The target, a cupin type-2 domain-containing protein from Enterococcus: MTDKDYEKIDEHTARKVLAYGEQLMVVAIAFNGSPETLELHDHPHEQITYVQEGSFEYVIEETTQILHAGESIYVRPHARHGARCISGKGHLIDAFSPIREDYLTKGE

The starting design, an antibody Fv made of VH and VL: VH: QVQLVQSGAEVRKPGASVKVSCKASGDRFRYLDLSWVRQAPGQGLEWMGGIHVFLGYTNYAQAFQGRVTITANESTSTAYMELSSLRSEDTAIYYCARRGYDYNALTYWGAGTLVTVSS VL: DIQMTQSPSTLSASIGDRVTITCRASEGISKRLAWYQQKPGKAPKLLIYKASKLESGAPSRFSGSGSGTDFTLTISSLQPDDFATYYCQQSDSGLVTFGGGTKLEIK

Predicted starting complex, target first:
Amino acid sequence: MTDKDYEKIDEHTARKVLAYGEQLMVVAIAFNGSPETLELHDHPHEQITYVQEGSFEYVIEETTQILHAGESIYVRPHARHGARCISGKGHLIDAFSPIREDYLTKGE
Amino acid sequence: QVQLVQSGAEVRKPGASVKVSCKASGDRFRYLDLSWVRQAPGQGLEWMGGIHVFLGYTNYAQAFQGRVTITANESTSTAYMELSSLRSEDTAIYYCARRGYDYNALTYWGAGTLVTVSS
Amino acid sequence: DIQMTQSPSTLSASIGDRVTITCRASEGISKRLAWYQQKPGKAPKLLIYKASKLESGAPSRFSGSGSGTDFTLTISSLQPDDFATYYCQQSDSGLVTFGGGTKLEIK
Repeated sequence: MTDKDYEKIDEHTARKVLAYGEQLMVVAIAFNGSPETLELHDHPHEQITYVQEGSFEYVIEETTQILHAGESIYVRPHARHGARCISGKGHLIDAFSPIREDYLTKGE
Repeated sequence: QVQLVQSGAEVRKPGASVKVSCKASGDRFRYLDLSWVRQAPGQGLEWMGGIHVFLGYTNYAQAFQGRVTITANESTSTAYMELSSLRSEDTAIYYCARRGYDYNALTYWGAGTLVTVSS
Repeated sequence: DIQMTQSPSTLSASIGDRVTITCRASEGISKRLAWYQQKPGKAPKLLIYKASKLESGAPSRFSGSGSGTDFTLTISSLQPDDFATYYCQQSDSGLVTFGGGTKLEIK
């Protein structure tokens, strides 16, 4: 997806904040290709990831799952996690609580 | 712009406490993740702890557990670091910093607050 | 806690030299590594994040590499403005650890 409102994160991914309020945020992440290595990160926010399109290798701590369109996964606060698109193209929908203020301050 | 404005230099005697403030610009203070980092003269950077304002979640380096308290006041957009039972080794510049678009990194830094502990 | 070991602690170099500074994590941190530059009397300034991504406004002669446990900061051609102290840093579950620093001095 090449929607002009997507912010390019890296060569293979772009992100768009779809909506947010006081305590909830929903973000779309578009994938085109995948990097050679899966990068892991963590944050204090609770997260639910829904696979809107494609298939993903999803890692939480020491556990790996393959997720297909229509499936979802919960990521607890501070858990190291990351996703790799294995279908060539894909879309994830991430829900966060509280809001990811860091997604709103880039370029400030 | 993101700005972190810190309180002025402090002088204390051993055994006392000090409270340093850090005022953040902008209207999203309640969602910030703020850290305190100190640097003794001629020494490296030492992370002391941090707070996520909305969650109220605090995390402290083991070396400061029991002596440091980090708090935030949303109405004034100000975070605080209080260090108790001061020793001469606590003489340092104390920085506040916040996470930014890369959550691992401390992207924005205050100018620092010198705290001098002497008899 | 993840420990960060930085080397060397002091490095003497001449203008124009290629300079390499290393950082090692006590366990794998993927690419969750940042580099900071600090000049005397000033706060640290973010230089590189995610191991290899150059912060906006940082000179292109700076580059970072590595993943897992071993990381490198490289200055391709040292300039007078680059004499400073450099720190690596990681964060894991909210806990932040810095390397011990590398002071880069004029030879």

The site combined a patch of rings, around target H43, P44, H45, H78 and P98, with charged residues including target E22, D42, R80 and E101. VH covered the prolines and reached both glutamates, while VL lay along target residues 39 to 42.

All structures and effects described here came from computational prediction and may not reflect real binding. Numbering is sequential along each chain, and residues without a VH or VL label belong to the target. Each trial started from the best design so far, and only improvements were carried forward.

Trial 1 made the swap VH Y31S in CDR-H1, where the tyrosine had hydrogen-bonded to the backbone of E22 and rested against I99 and E101. Incorporating it was predicted to reduce affinity. No reliable binding pose emerged. Serine kept a hydroxyl but probably lacked the reach and packing surface of the ring.

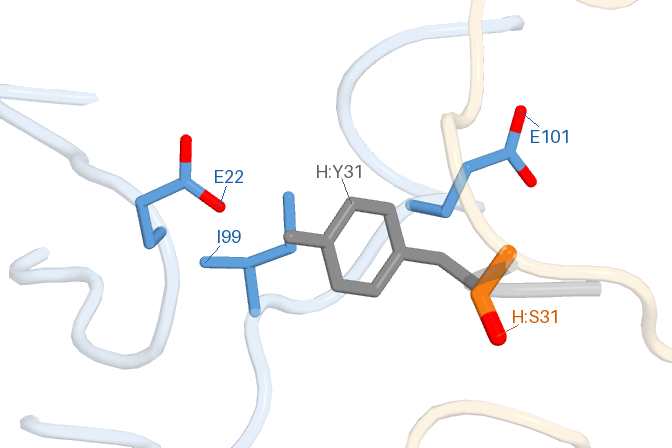
VH Y31S is overlaid on the earlier pose, with the old side chain gray, the new one orange, and target E22, I99 and E101 blue. Here and below, any dashes link polar atoms that lie close in one sampled model; the text goes by what most predictions agree on, which may be fewer bonds.

Trial 2 introduced VH D33G at a CDR-H1 aspartate that only grazed P44. In the prediction, it underperformed the best design so far, and its placement was uncertain. So slight a contact did not explain the loss, although glycine may have loosened the loop.

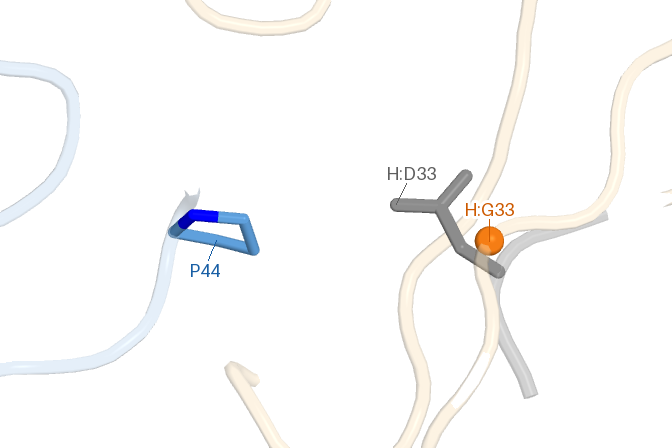
VH D33G is overlaid on the earlier pose beside target P44.

Trial 3 tried VH Y103N in CDR-H3, whose tyrosine lay against target H43, P44, H45 and D102. The computed outcome was a loss of binding, with no well-defined complex. A small polar amide probably could not cover this patch as a broad aromatic face had.

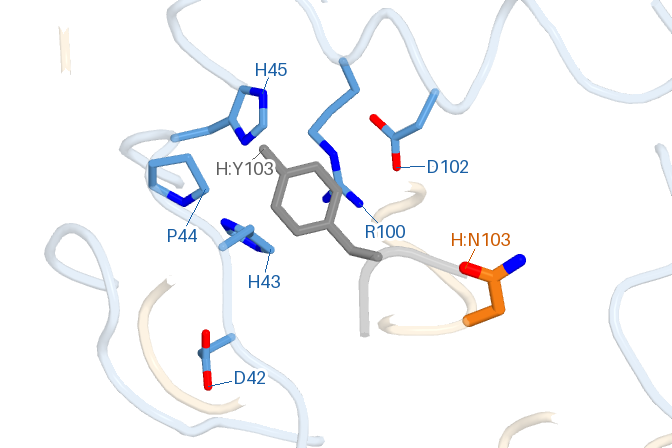
VH Y103N is overlaid on the earlier pose among target H43, P44, H45 and D102.

Trial 4 made VL R32Y in CDR-L1. The arginine had hydrogen-bonded to the L40 backbone, contacted L40 and H41, and formed a salt bridge with D42, though it sat near the like-charged R80. The swap appeared to compromise modelled binding and left the pose unresolved. The arginine's contacts were probably worth more than any relief from repulsion.

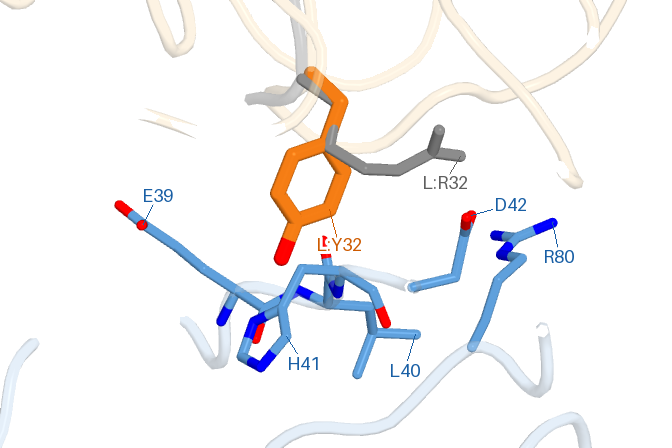
VL R32Y is overlaid on the earlier pose near target L40, H41, D42 and R80.

Trial 5 combined VH L55Y in CDR-H2 with VH N104Q in CDR-H3. The leucine had leaned on P44 and P98, while the asparagine had no consistent partner. If tested, the pair was expected to come out behind the best design so far. No dependable contacts could be read, and this trial alone could not assign the blame.

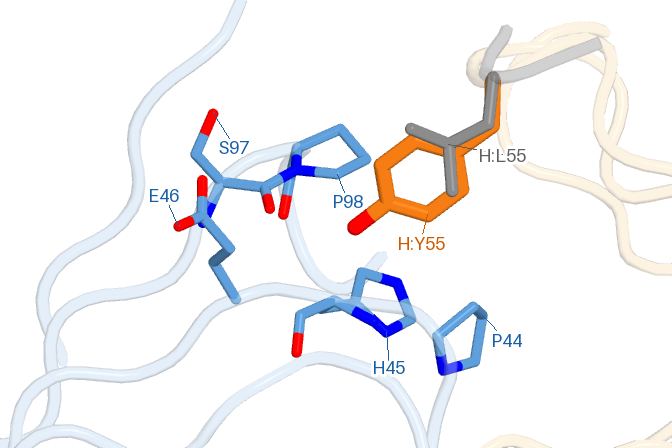
VH L55Y is overlaid on the earlier pose near target P44, S97 and P98.

Trial 6 placed VL G28D in CDR-L1, where the glycine brushed R80. Incorporating it was predicted to leave affinity about the same, and it was not kept. A salt bridge appeared between VL K31 and E39, but the aspartate still only skirted R80, probably too peripheral to profit from the opposite charge.

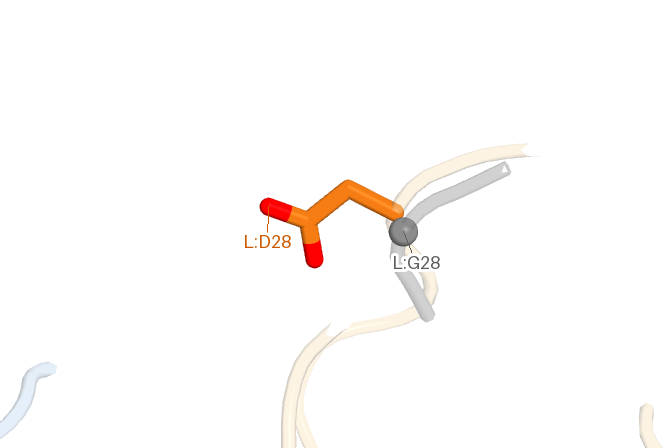
VL G28D is shown with no target residue close enough to draw.

Trial 7 made VL S93H in CDR-L3. The serine had hydrogen-bonded through its own backbone to D42, and had both touched H78 and bonded to its backbone. The variant outperformed the best design so far in predicted binding and replaced it. Histidine kept the D42 bond and traded H78 for a hydrogen bond to E61 and packing against R80. Elsewhere, VH H52 met P44, while L40 lost its bond to VL S30 and its packing with VL R32. A larger side chain able both to bond and to pack probably suited this polar spot.

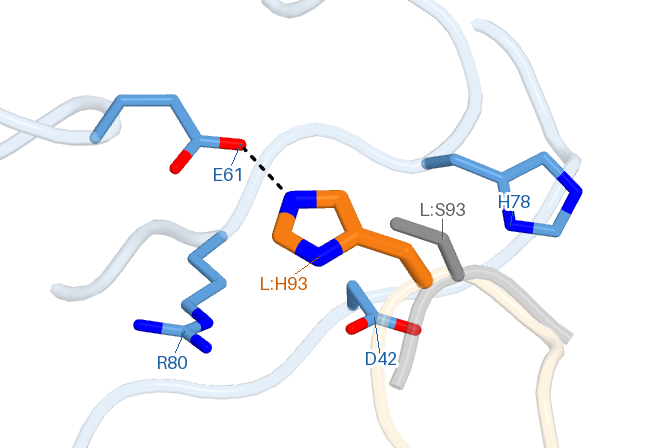
VL S93H is shown with target D42, E61, H78 and R80.

Trial 8 took VH L55Y alone, replacing the leucine that lay on P44 and P98. The computed outcome was a large loss of binding, without a trustworthy pose. The bulkier ring may have fitted poorly in the interface as it then stood.

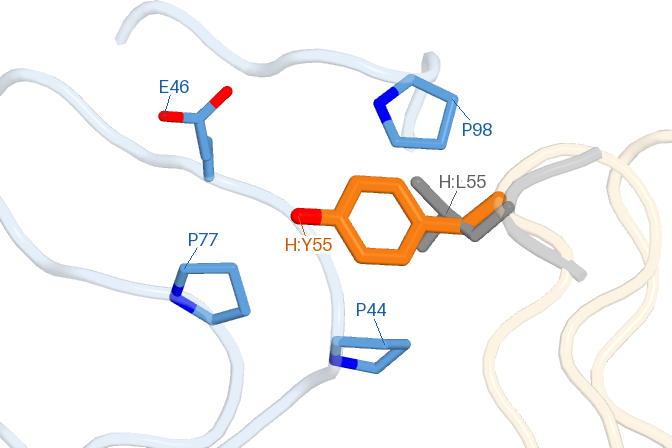
VH L55Y is shown with target P44, E46, P77 and P98.

Trial 9 introduced VH L32R at a CDR-H1 leucine that by now made only glancing contact with E101. The swap appeared to compromise modelled binding severely, and the antibody could not be placed with confidence. A nearby glutamate did not guarantee a useful salt bridge, and the charge may have disturbed the loop's own packing.

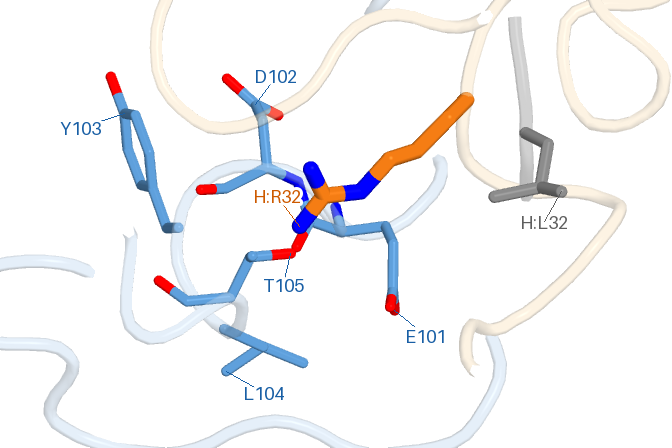
VH L32R is overlaid on the earlier pose beside target residues E101 to T105.

Trial 10 returned to VL R32Y. The arginine still bonded to the L40 backbone, touched H41 and lay near R80, but no longer paired with D42. The variant was expected to fall behind the best design so far, and its pose was again uncertain. This suggested that arginine offered more than the salt bridge, perhaps its reach to the target backbone.

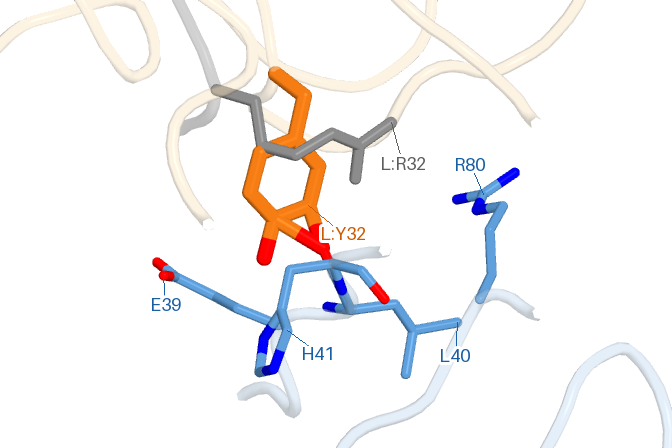
VL R32Y is shown with target E39, L40, H41 and R80.

Trial 11 made VH H52F in CDR-H2, where the histidine rested on P44. Incorporating it was predicted to boost affinity, and it was carried forward. Phenylalanine packed against P44, H45 and P98, while VH L55 eased away from P44. A larger, nonpolar ring probably matched the proline surfaces better, since prolines stack well on aromatic faces.

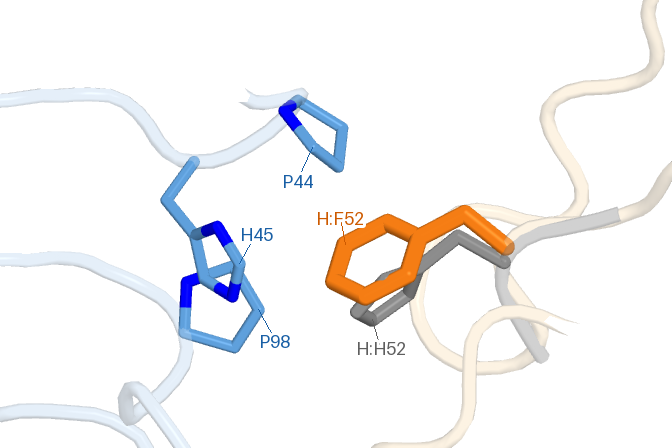
VH H52F is shown with target P44, H45 and P98.

Trial 12 paired VH F52K, at the ring covering P44, H45 and P98, with VH Y108K, at a CDR-H3 tyrosine that skimmed target T105 and E108. In the prediction, the pair greatly underperformed the best design so far and gave no settled pose. Putting a charge against the prolines was a plausible cause, but the two swaps were not separated.

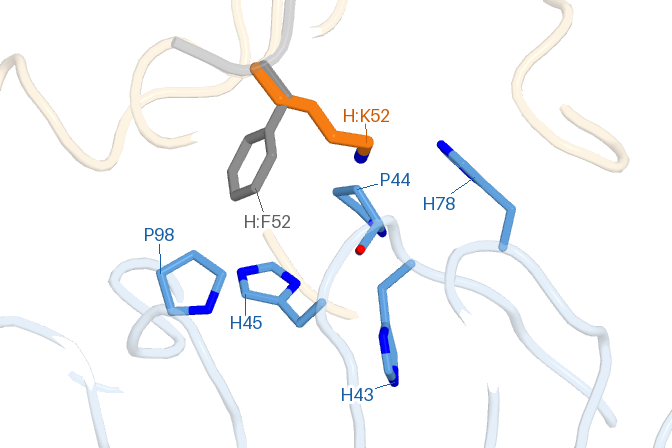
VH F52K is overlaid on the earlier pose near target P44, H45 and P98.

Trial 13 combined VH D33N with VL D92I. The VH aspartate lightly touched P44, and the VL aspartate, in CDR-L3, formed a salt bridge with R80 close to the like-charged D42. The computed outcome was a large loss of binding, with no clear arrangement of the complex. Losing the salt bridge may have mattered, though either swap could have contributed.

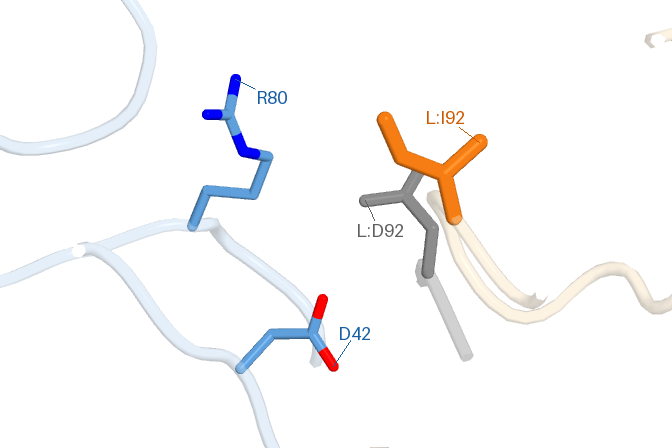
VL D92I is shown with target D42 and R80.

Trial 14 tried VH F54R in CDR-H2, where the phenylalanine sat against Q23 and P98. The swap appeared to weaken modelled binding. Arginine held on to P98 but not Q23. VH Y31 also lost packing with E22, and VL Y49 lost a hydrogen bond to K106. A flexible, charged chain was probably a poor substitute for the flat ring.

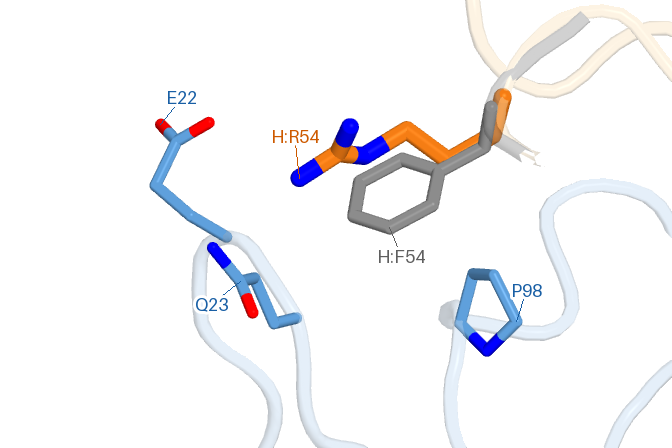
VH F54R is shown with target E22, Q23 and P98.

Trial 15 joined VH L55Y to VL S30G. The leucine now only grazed P44, and the CDR-L1 serine lay at the fringe of E39 and L40. If tested, the pair was expected to come out ahead of the best design so far, and both swaps were kept. The tyrosine packed against P98, the glycine brushed E39, and the backbone of VL K31 gained a hydrogen bond to E39. The arrival of VH F52 may have changed how the tyrosine fitted, or the glycine may have let its loop adjust enough to offset a cost. Neither swap could be credited alone.

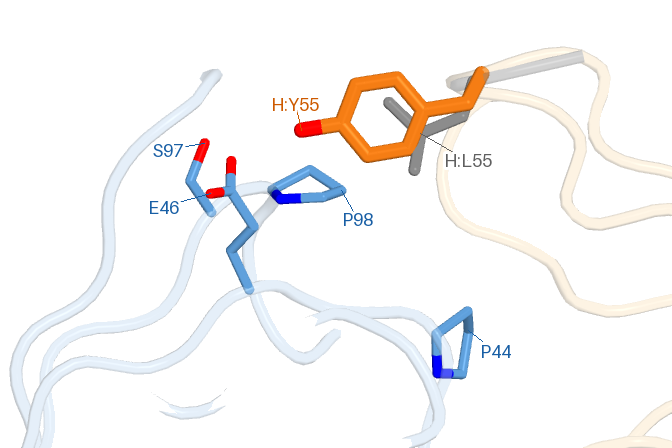
VH L55Y is shown with target P44, E46, S97 and P98.

Trial 16 made VH L32Y, with the leucine once more lying against E101. Incorporating it was predicted to make no real difference to affinity, so the leucine stayed. Tyrosine kept that contact, VH R28 lost its packing with E101, and VH Y108 gained a bond to the backbone of target E108. The position seemed to tolerate an uncharged ring better than it had arginine.

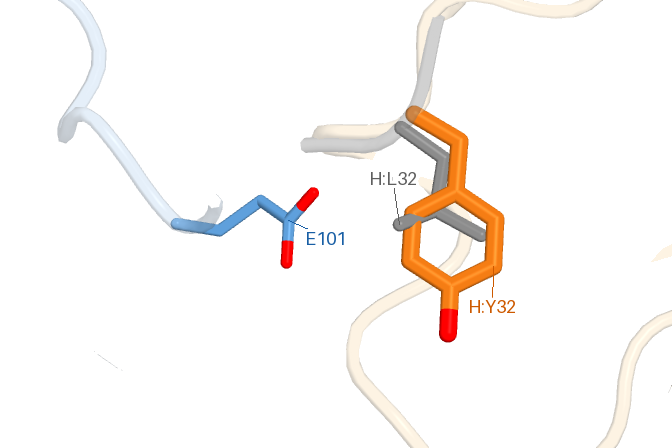
VH L32Y is shown with target E101.

Trial 17 introduced VH F54K at the ring that contacted Q23 and P98. In predicted binding, it fell far short of the best design so far. Like arginine, lysine retained only P98, and VH Y31 again lost packing with E22. Both results suggested that this spot preferred an aromatic surface to a positive charge, despite the acidic E22 nearby.

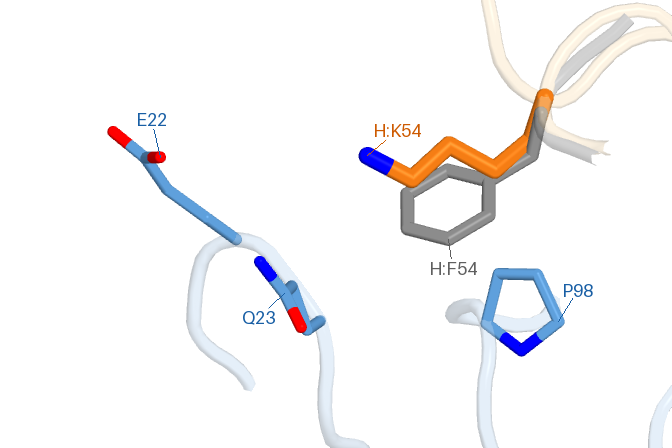
VH F54K is shown with target E22, Q23 and P98.

Trial 18 took VH N104Q alone, at the asparagine that had no lasting contact with the target. The computed outcome was a gain in binding, and the swap was kept. Glutamine hydrogen-bonded to the backbone of D42, probably because its extra methylene brought the amide within reach. Nearby, VH Y101 gained a hydrogen bond to R15 and packing against target R15 and Y103, while VH Y103 let go of H43. Some of the benefit may therefore have come from a shift in CDR-H3.

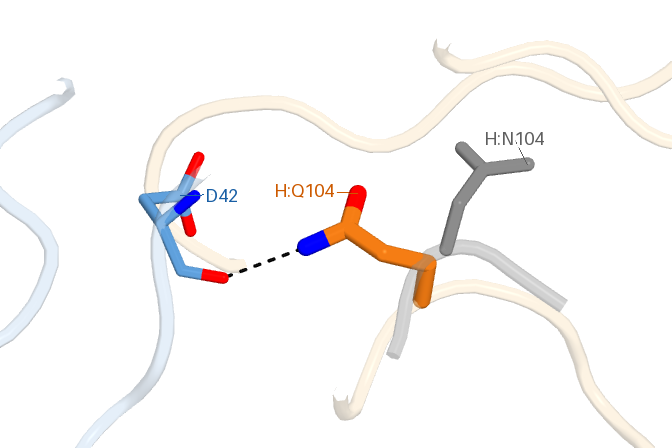
VH N104Q is shown with target D42.

The best design overall was the product of trial 18: VH: QVQLVQSGAEVRKPGASVKVSCKASGDRFRYLDLSWVRQAPGQGLEWMGGIFVFYGYTNYAQAFQGRVTITANESTSTAYMELSSLRSEDTAIYYCARRGYDYQALTYWGAGTLVTVSS VL: DIQMTQSPSTLSASIGDRVTITCRASEGIGKRLAWYQQKPGKAPKLLIYKASKLESGAPSRFSGSGSGTDFTLTISSLQPDDFATYYCQQSDHGLVTFGGGTKLEIK

It carried VH H52F, VH L55Y, VH N104Q, VL S30G and VL S93H. Its predicted binding was far better than that of the starting design, and its interface was modelled with confidence.

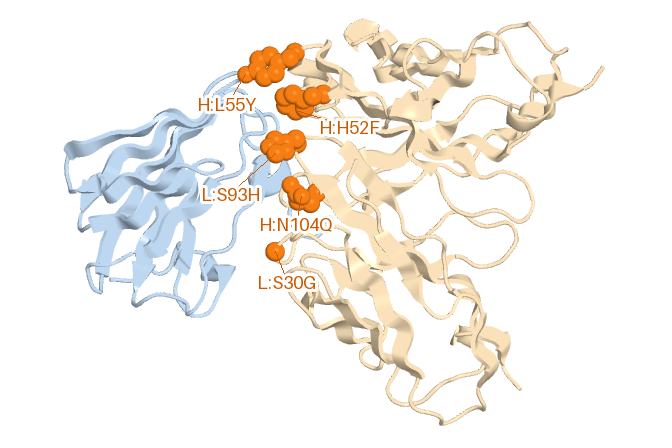
The final complex is shown with the target pale blue, the binder pale orange and the side chains that differ from the start as orange spheres.

The predictions favored aromatic side chains over the target's prolines and their neighbours: VH F52 and VH Y103 on P44 and H45, VH F54 on Q23 and P98, and VH Y31 spanning E22, P98, I99 and E101. VH Y55 joined them on P98 and bonded to the S97 backbone, but was favored only in designs that also held VH F52 and VL G30.

Beside that patch, they favored polar side chains long enough to reach a partner: VH Q104 to the D42 backbone, VL R32 to the L40 backbone, and VL H93 to E61. Salt bridges completed the modelled interface, linking VH R30 to E22, VH R98 to E101, VH D102 to R100 and VL D92 to R80, although none was tested in isolation.

The predictions argued against small polar residues at VH 31 and VH 103, positive charges at VH 32 and VH 54, glycine at VH 33 and tyrosine at VL 32. Evidence against lysine at VH 52 and isoleucine at VL 92 came only from paired swaps. Overall, they favored a binder that covered the prolines with rings, kept its existing charge pairs and reached the target's exposed backbone with hydrogen bonds.